The target was a GNAT family acetyltransferase from Actinomycetes.

Target sequence: MHDENRRAVADVAPLDDQRRYVPALAARYLLLSLREGIWHSMAVCADDTVVGHIMWGRDEDGSYWLGGTMIDGTEQGKGVGRAAVRTLMEWPAQHEGCQELRLSYHPDNAVAARLYASVGFQPTTVSSGDEVVASLSVLDGHPKALNSPSP

Starting sequence of the 67-residue minibinder: QRRYATPRQLANGNYILAVTLEDDDFDDGRRVSLEFEVPAEFFERLAKKGLTPEEIARAYFAYLRNQ

This is the structural model for those sequences.
């Protein structure tokens, strides 16, 4: 049984040229989240309208991964993706034992690179397949970027 | 400066919880929130003990973390 939010999230699609770097529909991420205990999907909403997808997962060392960030192409360029990432970042960082937030993106995906840099993620030398891993250190229960003024 | 909206109950009995950064108004005046589903039994057990939606959300993420 699907409620309206799950159907709306499944239909979220990126801009056409972004399909080189991300799935054609957020439905792929919802399927990954059905896997036992790894990814946990959230709907990104602007007021009462589903406009995107984001998900989180816990690493074995207590650090958190952000993934599956996709804002519908019709809603991009409005700051929604940055707001979604910021909201999720602050939440997991308050959990006991969280030392780092991590994510990955294709290095040629300039939109993703700019988004994550704007919230304080720094690329590392580590790769996940074709993607660059970026991280953000957690201090005193807060990510450093959330304690600084946003651009 | 997180806020938790009033939970909504789905047709399958589960609950949708939402969290929003309090100070986020964006270009078109809409507020961005993250919504997630919590199983009915989990939500109702904790709500009967008097936990707020925020407390239930924190408990649920701690539960998922320990799976």
């Amino acid at each position: 049984m699907h409620d309206e939010n799950r159907r709306a999230v499944a239909d979220v699609a990126p801009l056409d040229d972004q399909r080189r770097y991300v799935p054609a529909l957020a439905a792929r991420y919802l399927l990954l989240s059905l896997r036992e205990g790894i990814w946990h999907s959230m709907a990104v909403c602007a007021d009462d309208t589903v406009v995107g997808h984001i998900m989180w997962g816990r690493d074995e060392d207590g650090s958190y991964w952000l993934g599956g960030t996709m804002i519908d192409g019709t809603e991009q360029g409005k700051g929604v993706g940055r707001a979604a990432v910021r909201t999720l970042m602050e939440w997991p960082a308050q959990h006991e034992g969280c030392q780092e937030l991590r994510l990955s993106y294709h290095p040629d995906n300039a939109v993703a690179a700019r988004l994550y840099a704007s919230v304080g993620f720094q690329p590392t030398t580590v790769s996940s397949g074709d993607e660059v891993v970026a991280s953000l250190s957690v201090l005193d229960g807060h990510p450093k970027a959330l304690n600084s003024p946003s651009p | 400066q997180r806020r938790y909206a009033t939970p909504r109950q789905l047709a399958n009995g589960n609950y949708i919880l939402a969290v929003t950064l309090e100070d986020d108004d964006f270009d078109d005046g809409r507020r961005v929130s993250l919504e997630f589903e919590v199983p009915a039994e989990f939500f109702e057990r904790l709500a009967k003990k008097g936990l707020t939606p925020e407390e239930i959300a924190r408990a649920y993420f701690a539960y998922l973390r320990n799976q």

Nothing was tested at the bench; every structure and every effect on binding is a model's prediction.

## Design 1: V19P

The V19P form of the binder was predicted to grip the target about as tightly as the starting design. V19, in the binder's second strand, rested against target W91, and proline kept that contact. Two salt bridges disappeared elsewhere while new contacts formed near the target's N-terminus, for no net benefit. The starting design remained the incumbent.

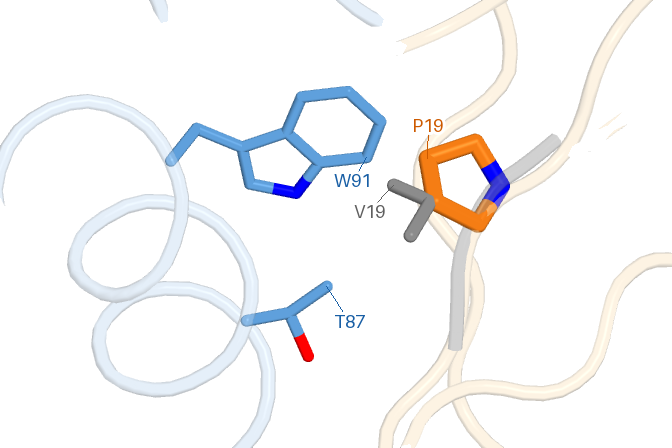
V19P beside target T87 and W91, with the old side chain in gray, the new one in orange and target residues in blue. Throughout, dashed lines are the polar contacts of just the one model drawn; the text counts only contacts that most of the models share.

## Design 2: A11F

With A11F, modelled binding held steady. The binder's loop residue A11 had no consistent partner, whereas phenylalanine reached target M1. A contact with the very end of a chain, which is often mobile, may be worth little. The incumbent stayed.

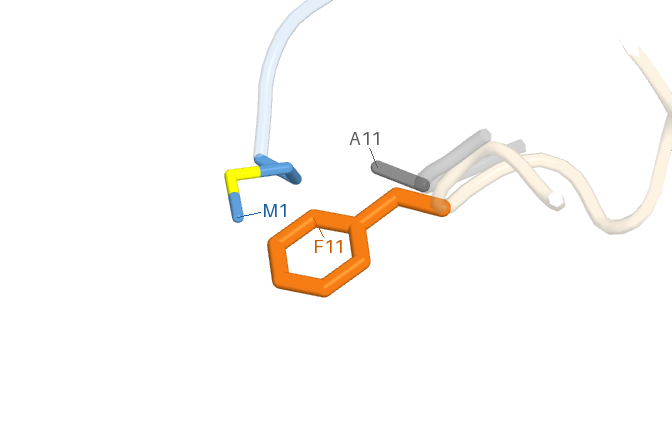
A11F with target M1.

## Design 3: F61R

With F61R, the binder was expected to bind about as tightly as before. F61, in its second helix, lay against target M42, W56 and W91. Arginine lost M42 but kept both tryptophans, reached H95 and hydrogen-bonded to the W91 backbone. Its long chain and flat charged tip can both lie against aromatic rings, which may explain the even trade. F61 was retained.

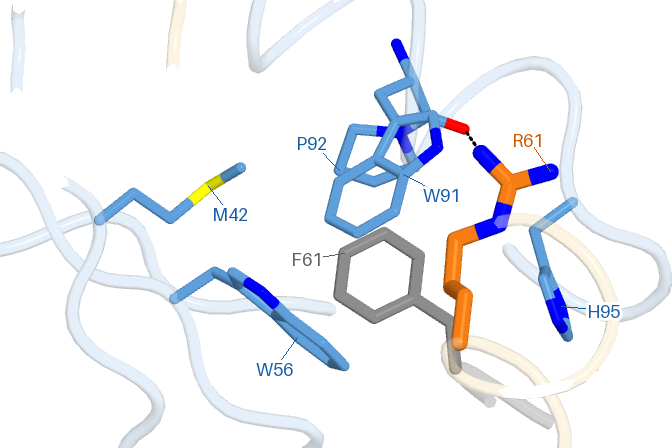
F61R among target M42, W56, W91, P92 and H95.

## Design 4: F36P

Following F36P, predicted binding was far weaker, and the substitution was dropped. F36 touched target M42 and W91; proline touched only M42. The position lies in the binder's third strand, right after E35, whose backbone paired with target A43. Proline lacks a backbone NH and restricts the chain's shape, so it may have strained this pairing, although the modelled hydrogen bonds survived.

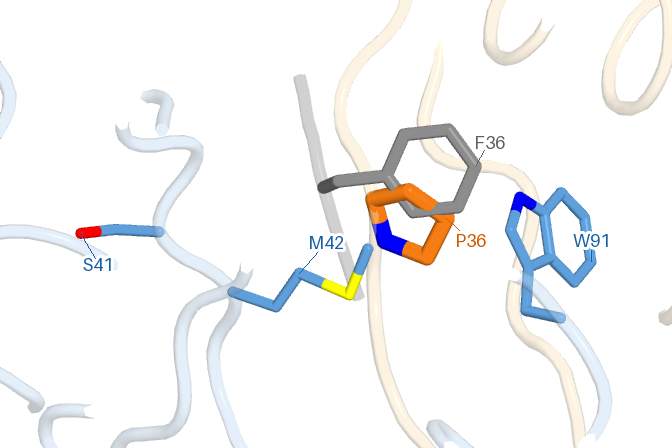
F36P near target S41, M42 and W91.

## Design 5: R8Y

The thing to know about R8Y is that it left the predicted interaction essentially alone. R8, in the binder's first strand, only grazed target N5. Tyrosine hydrogen-bonded to N5 and leaned on H2, but the salt bridge from binder D24 to target R86 was lost. The incumbent kept its place.

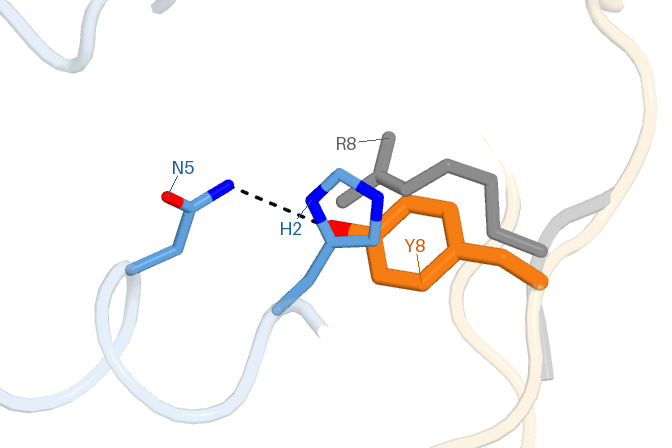
R8Y with target H2 and N5.

## Design 6: F36D

The F36D form held the target about as tightly as the incumbent in the model, and did not replace it. Aspartate gave up the phenylalanine's contacts with target M42 and W91 and hydrogen-bonded to H40 instead. Binder R8, L10 and I16 also gained contacts near the target's N-terminus. The ring was evidently replaceable, which suggests that proline's trouble here came from its backbone.

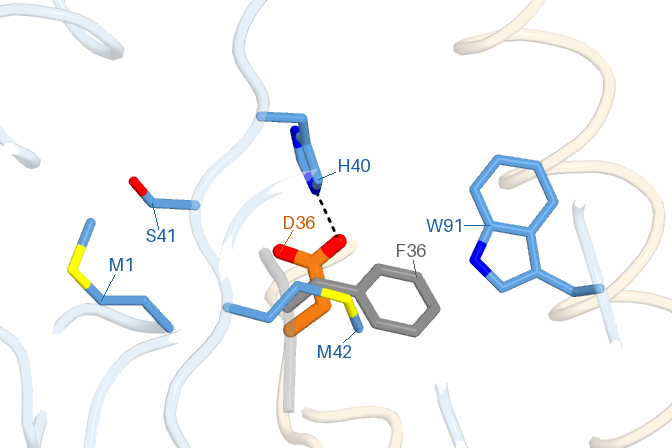
F36D with target M1, H40, S41, M42 and W91.

## Design 7: L34R

With L34R, modelled binding dropped steeply, and the incumbent stayed. From the binder's third strand, L34 filled a largely hydrophobic pocket between the target's sheet (M42, V44, I54) and a helix (A84, T87, L88). The arginine design could not be placed on the target with confidence, so its contacts were unknown. The likely cause was the cost of burying a long, charged side chain with no acidic partner.

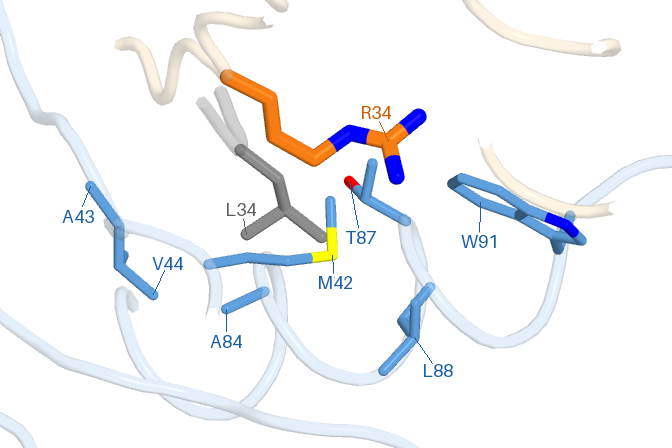
L34R with target M42, A43, V44, A84, T87, L88 and W91.

## Design 8: T20N

With T20N, the binder was expected to bind much as before. Threonine and asparagine alike only brushed target T87 from the second strand, so this polar swap changed little locally. Contacts gained elsewhere with target H2 and E4 were not enough to unseat the incumbent.

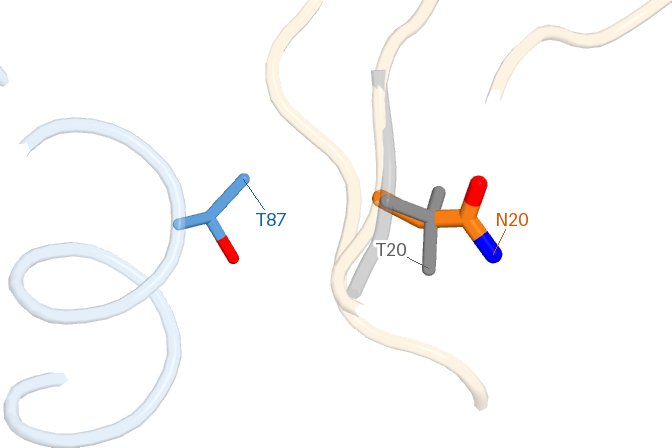
T20N beside target T87.

## Design 9: L10D

Following L10D, predicted binding stayed level with the incumbent, which was kept. L10, in the first strand, touched target D3. Aspartate put a negative charge near D3 and against E4, normally an unfavorable arrangement. A new salt bridge from binder R8 to target E4 and a backbone hydrogen bond from binder E35 to target M1 may have compensated.

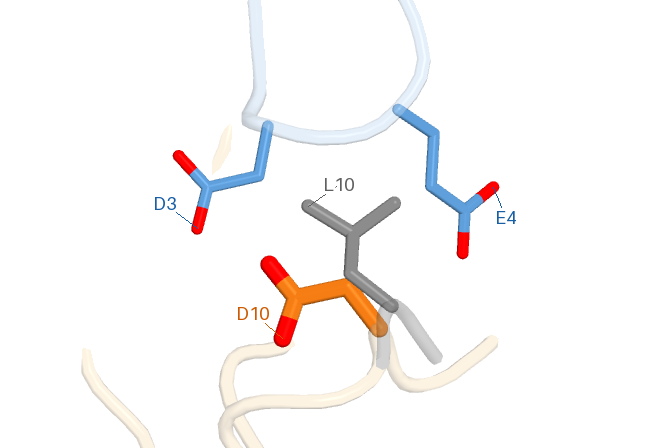
L10D next to target D3 and E4.

## Design 10: V32I

V32I made no real difference to the computed interaction. V32, in the third strand, sat against target V80, A83 and A84. Isoleucine kept the first two and traded A84 for A46. This small nonpolar patch seemed to accept either branched side chain, and valine stayed.

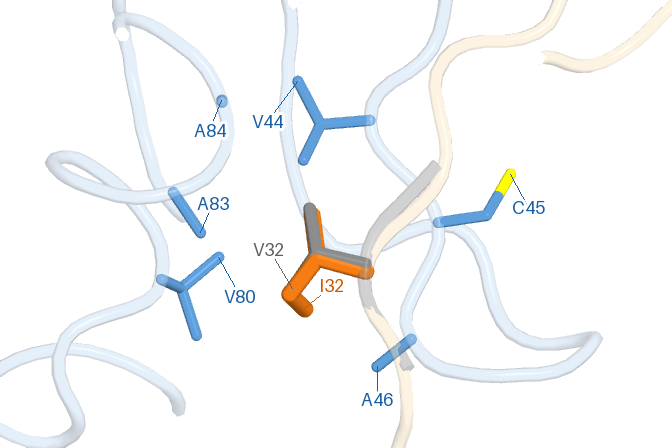
V32I among target V44, C45, A46, V80, A83 and A84.

## Design 11: R65A

The R65A form was predicted to grip the target more tightly. R65, near the end of the binder's second helix, lay against target R58 and Y64 and hydrogen-bonded to the tyrosine. Alanine lost that bond but kept both neighbors and added W56. Removing a bulky positive side chain from beside the target's own arginine plausibly eased repulsion and let the helix sit closer. Farther off, binder E37 gained a hydrogen bond to the backbone of target D3. This design became the incumbent, carrying R65A forward.

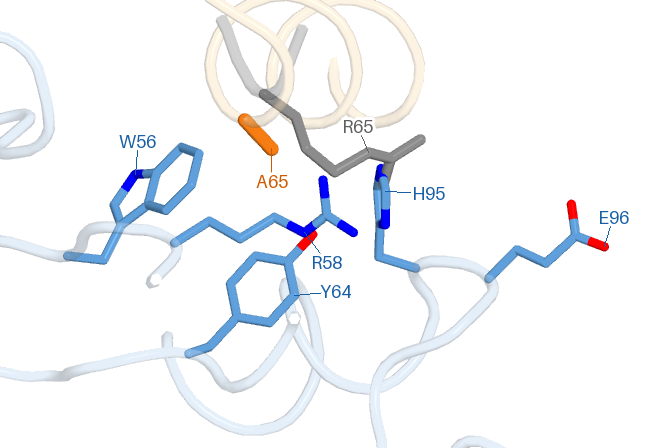
R65A with target W56, R58, Y64, H95 and E96.

## Design 12: V19A

When V19A was added, modelled binding held steady. Alanine no longer reached target W91 and only skimmed T87. Valine's contact with the tryptophan therefore seemed to contribute little, consistent with the earlier tolerance of proline. The R65A design remained the incumbent.

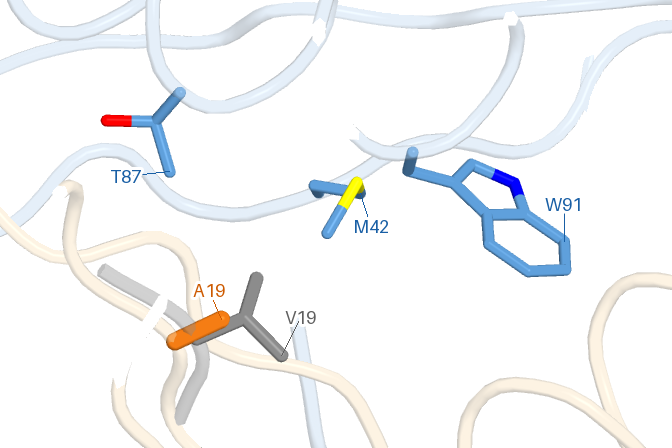
V19A near target M42, T87 and W91.

## Design 13: L34F

With L34F, the binder was expected to bind less tightly, so leucine stayed. Phenylalanine touched the same pocket residues: target M42, V44, I54, A84, T87 and L88. Nearby, however, binder L21 and D24 lost target R86 and binder V32 lost A83, while binder D23 picked up contacts along that helix. The larger, rigid ring may have nudged its neighbors out of place. Together with L34R, this suggested a pocket selective for shape as well as hydrophobicity.

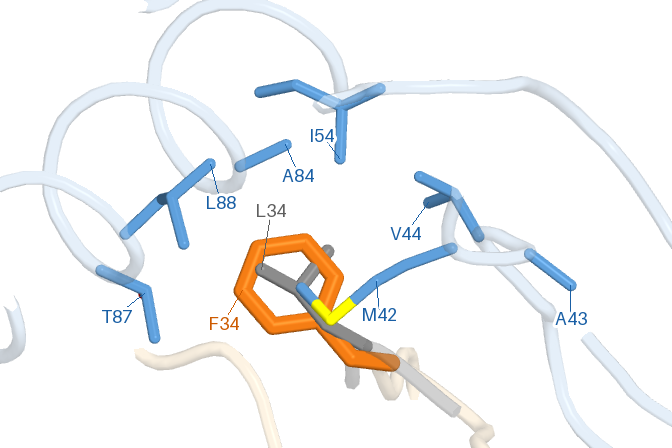
L34F among target M42, A43, V44, I54, A84, T87 and L88.

## Design 14: S33I

Following S33I, predicted binding was weaker, and the substitution was discarded. S33 paired its backbone with target C45, helping join the binder's third strand to the target's sheet. Isoleucine kept this bond and added a contact with D47, a charged residue poorly matched to a nonpolar side chain. Binder V19 and R58 also lost touch with target W91, hinting that the extra bulk shifted the binder.

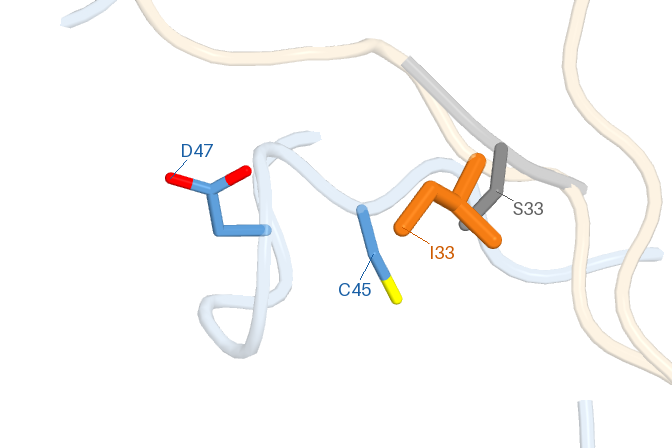
S33I beside target C45 and D47.

## Design 15: Q1D

Q1D left the predicted interaction about where it was. Neither glutamine nor aspartate made a lasting target contact from the binder's first position. Nearby, binder R2 and Y4 gained hydrogen bonds to the target's T87 backbone and W91 respectively, but the incumbent held.

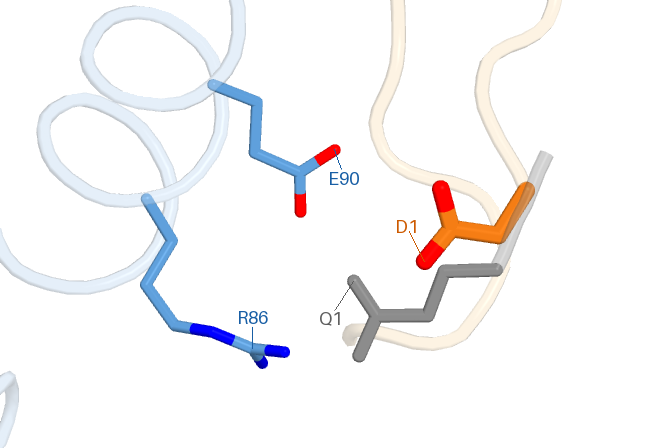
Q1D with target R86 and E90.

## Design 16: E37A

The E37A form gripped the target about as tightly as the incumbent in the model, and was not adopted. E37, in the third strand, had paired its backbone with target M1, touched H2 and hydrogen-bonded to the D3 backbone. Alanine made only faint contact with M1 and H2, while binder N12 found a hydrogen bond to D3. Contacts with this end of the target again looked interchangeable.

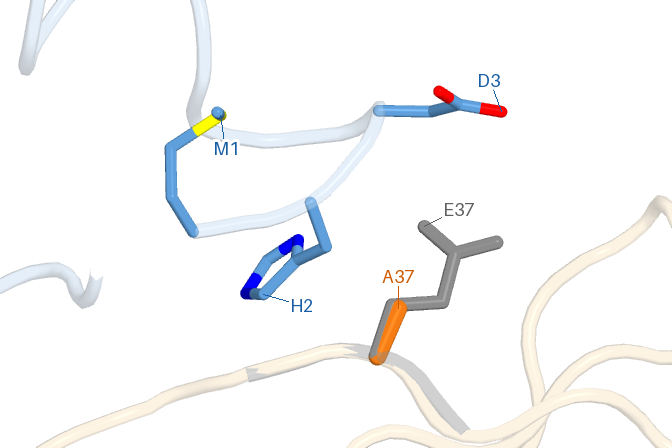
E37A near target M1, H2 and D3.

## Design 17: V19L

With V19L, modelled binding rose. Leucine kept valine's contact with target W91 and extended to M42, which also lined the pocket around binder L34. Since proline and alanine had changed little, the gain probably came from longer nonpolar reach into space the shorter residues left empty. Elsewhere, binder R8 and L10 engaged target H2, and binder R58 moved from W91 to Q94. This design became the incumbent.

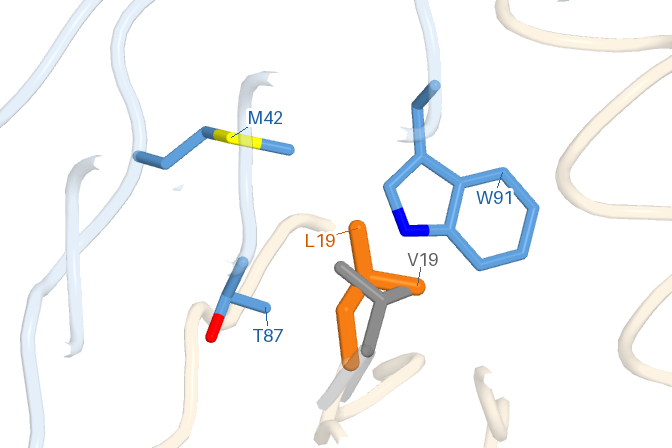
V19L with target M42, T87 and W91.

## What the target wants

The best design combined R65A and V19L. It was predicted to bind far more tightly than the starting design, with a confidently modelled interface.

Final sequence: QRRYATPRQLANGNYILALTLEDDDFDDGRRVSLEFEVPAEFFERLAKKGLTPEEIARAYFAYLANQ

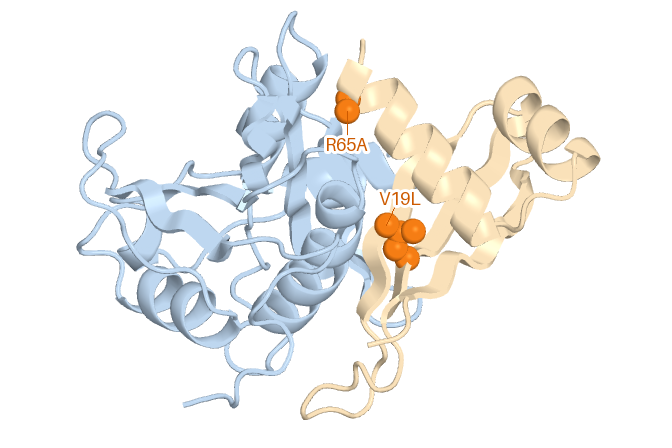
The final complex, with the target in pale blue, the binder in pale orange and the side chains changed from the start as orange spheres.

The predictions favor a binder that extends the target's sheet, with the backbones of binder R31, S33 and E35 pairing with target D47, C45 and A43. Along this stretch they favor valine or isoleucine at 32, the small serine over isoleucine at 33, and above all leucine in the pocket at 34. Position 36 accepted an aromatic or an acidic residue.

Around the strand, they favor covering target M42, W56 and W91. That calls for leucine's reach at binder position 19, a large side chain able to lie against tryptophans at 61, and a small one at 65, beside target R58. Substitutions at binder positions 1, 8, 10, 11, 20 and 37, many of them facing the target's N-terminus, made little predicted difference.

Above all, the predictions argue against burying a charge at 34 or putting proline at 36, and more mildly against an aromatic ring at 34 or nonpolar bulk at 33.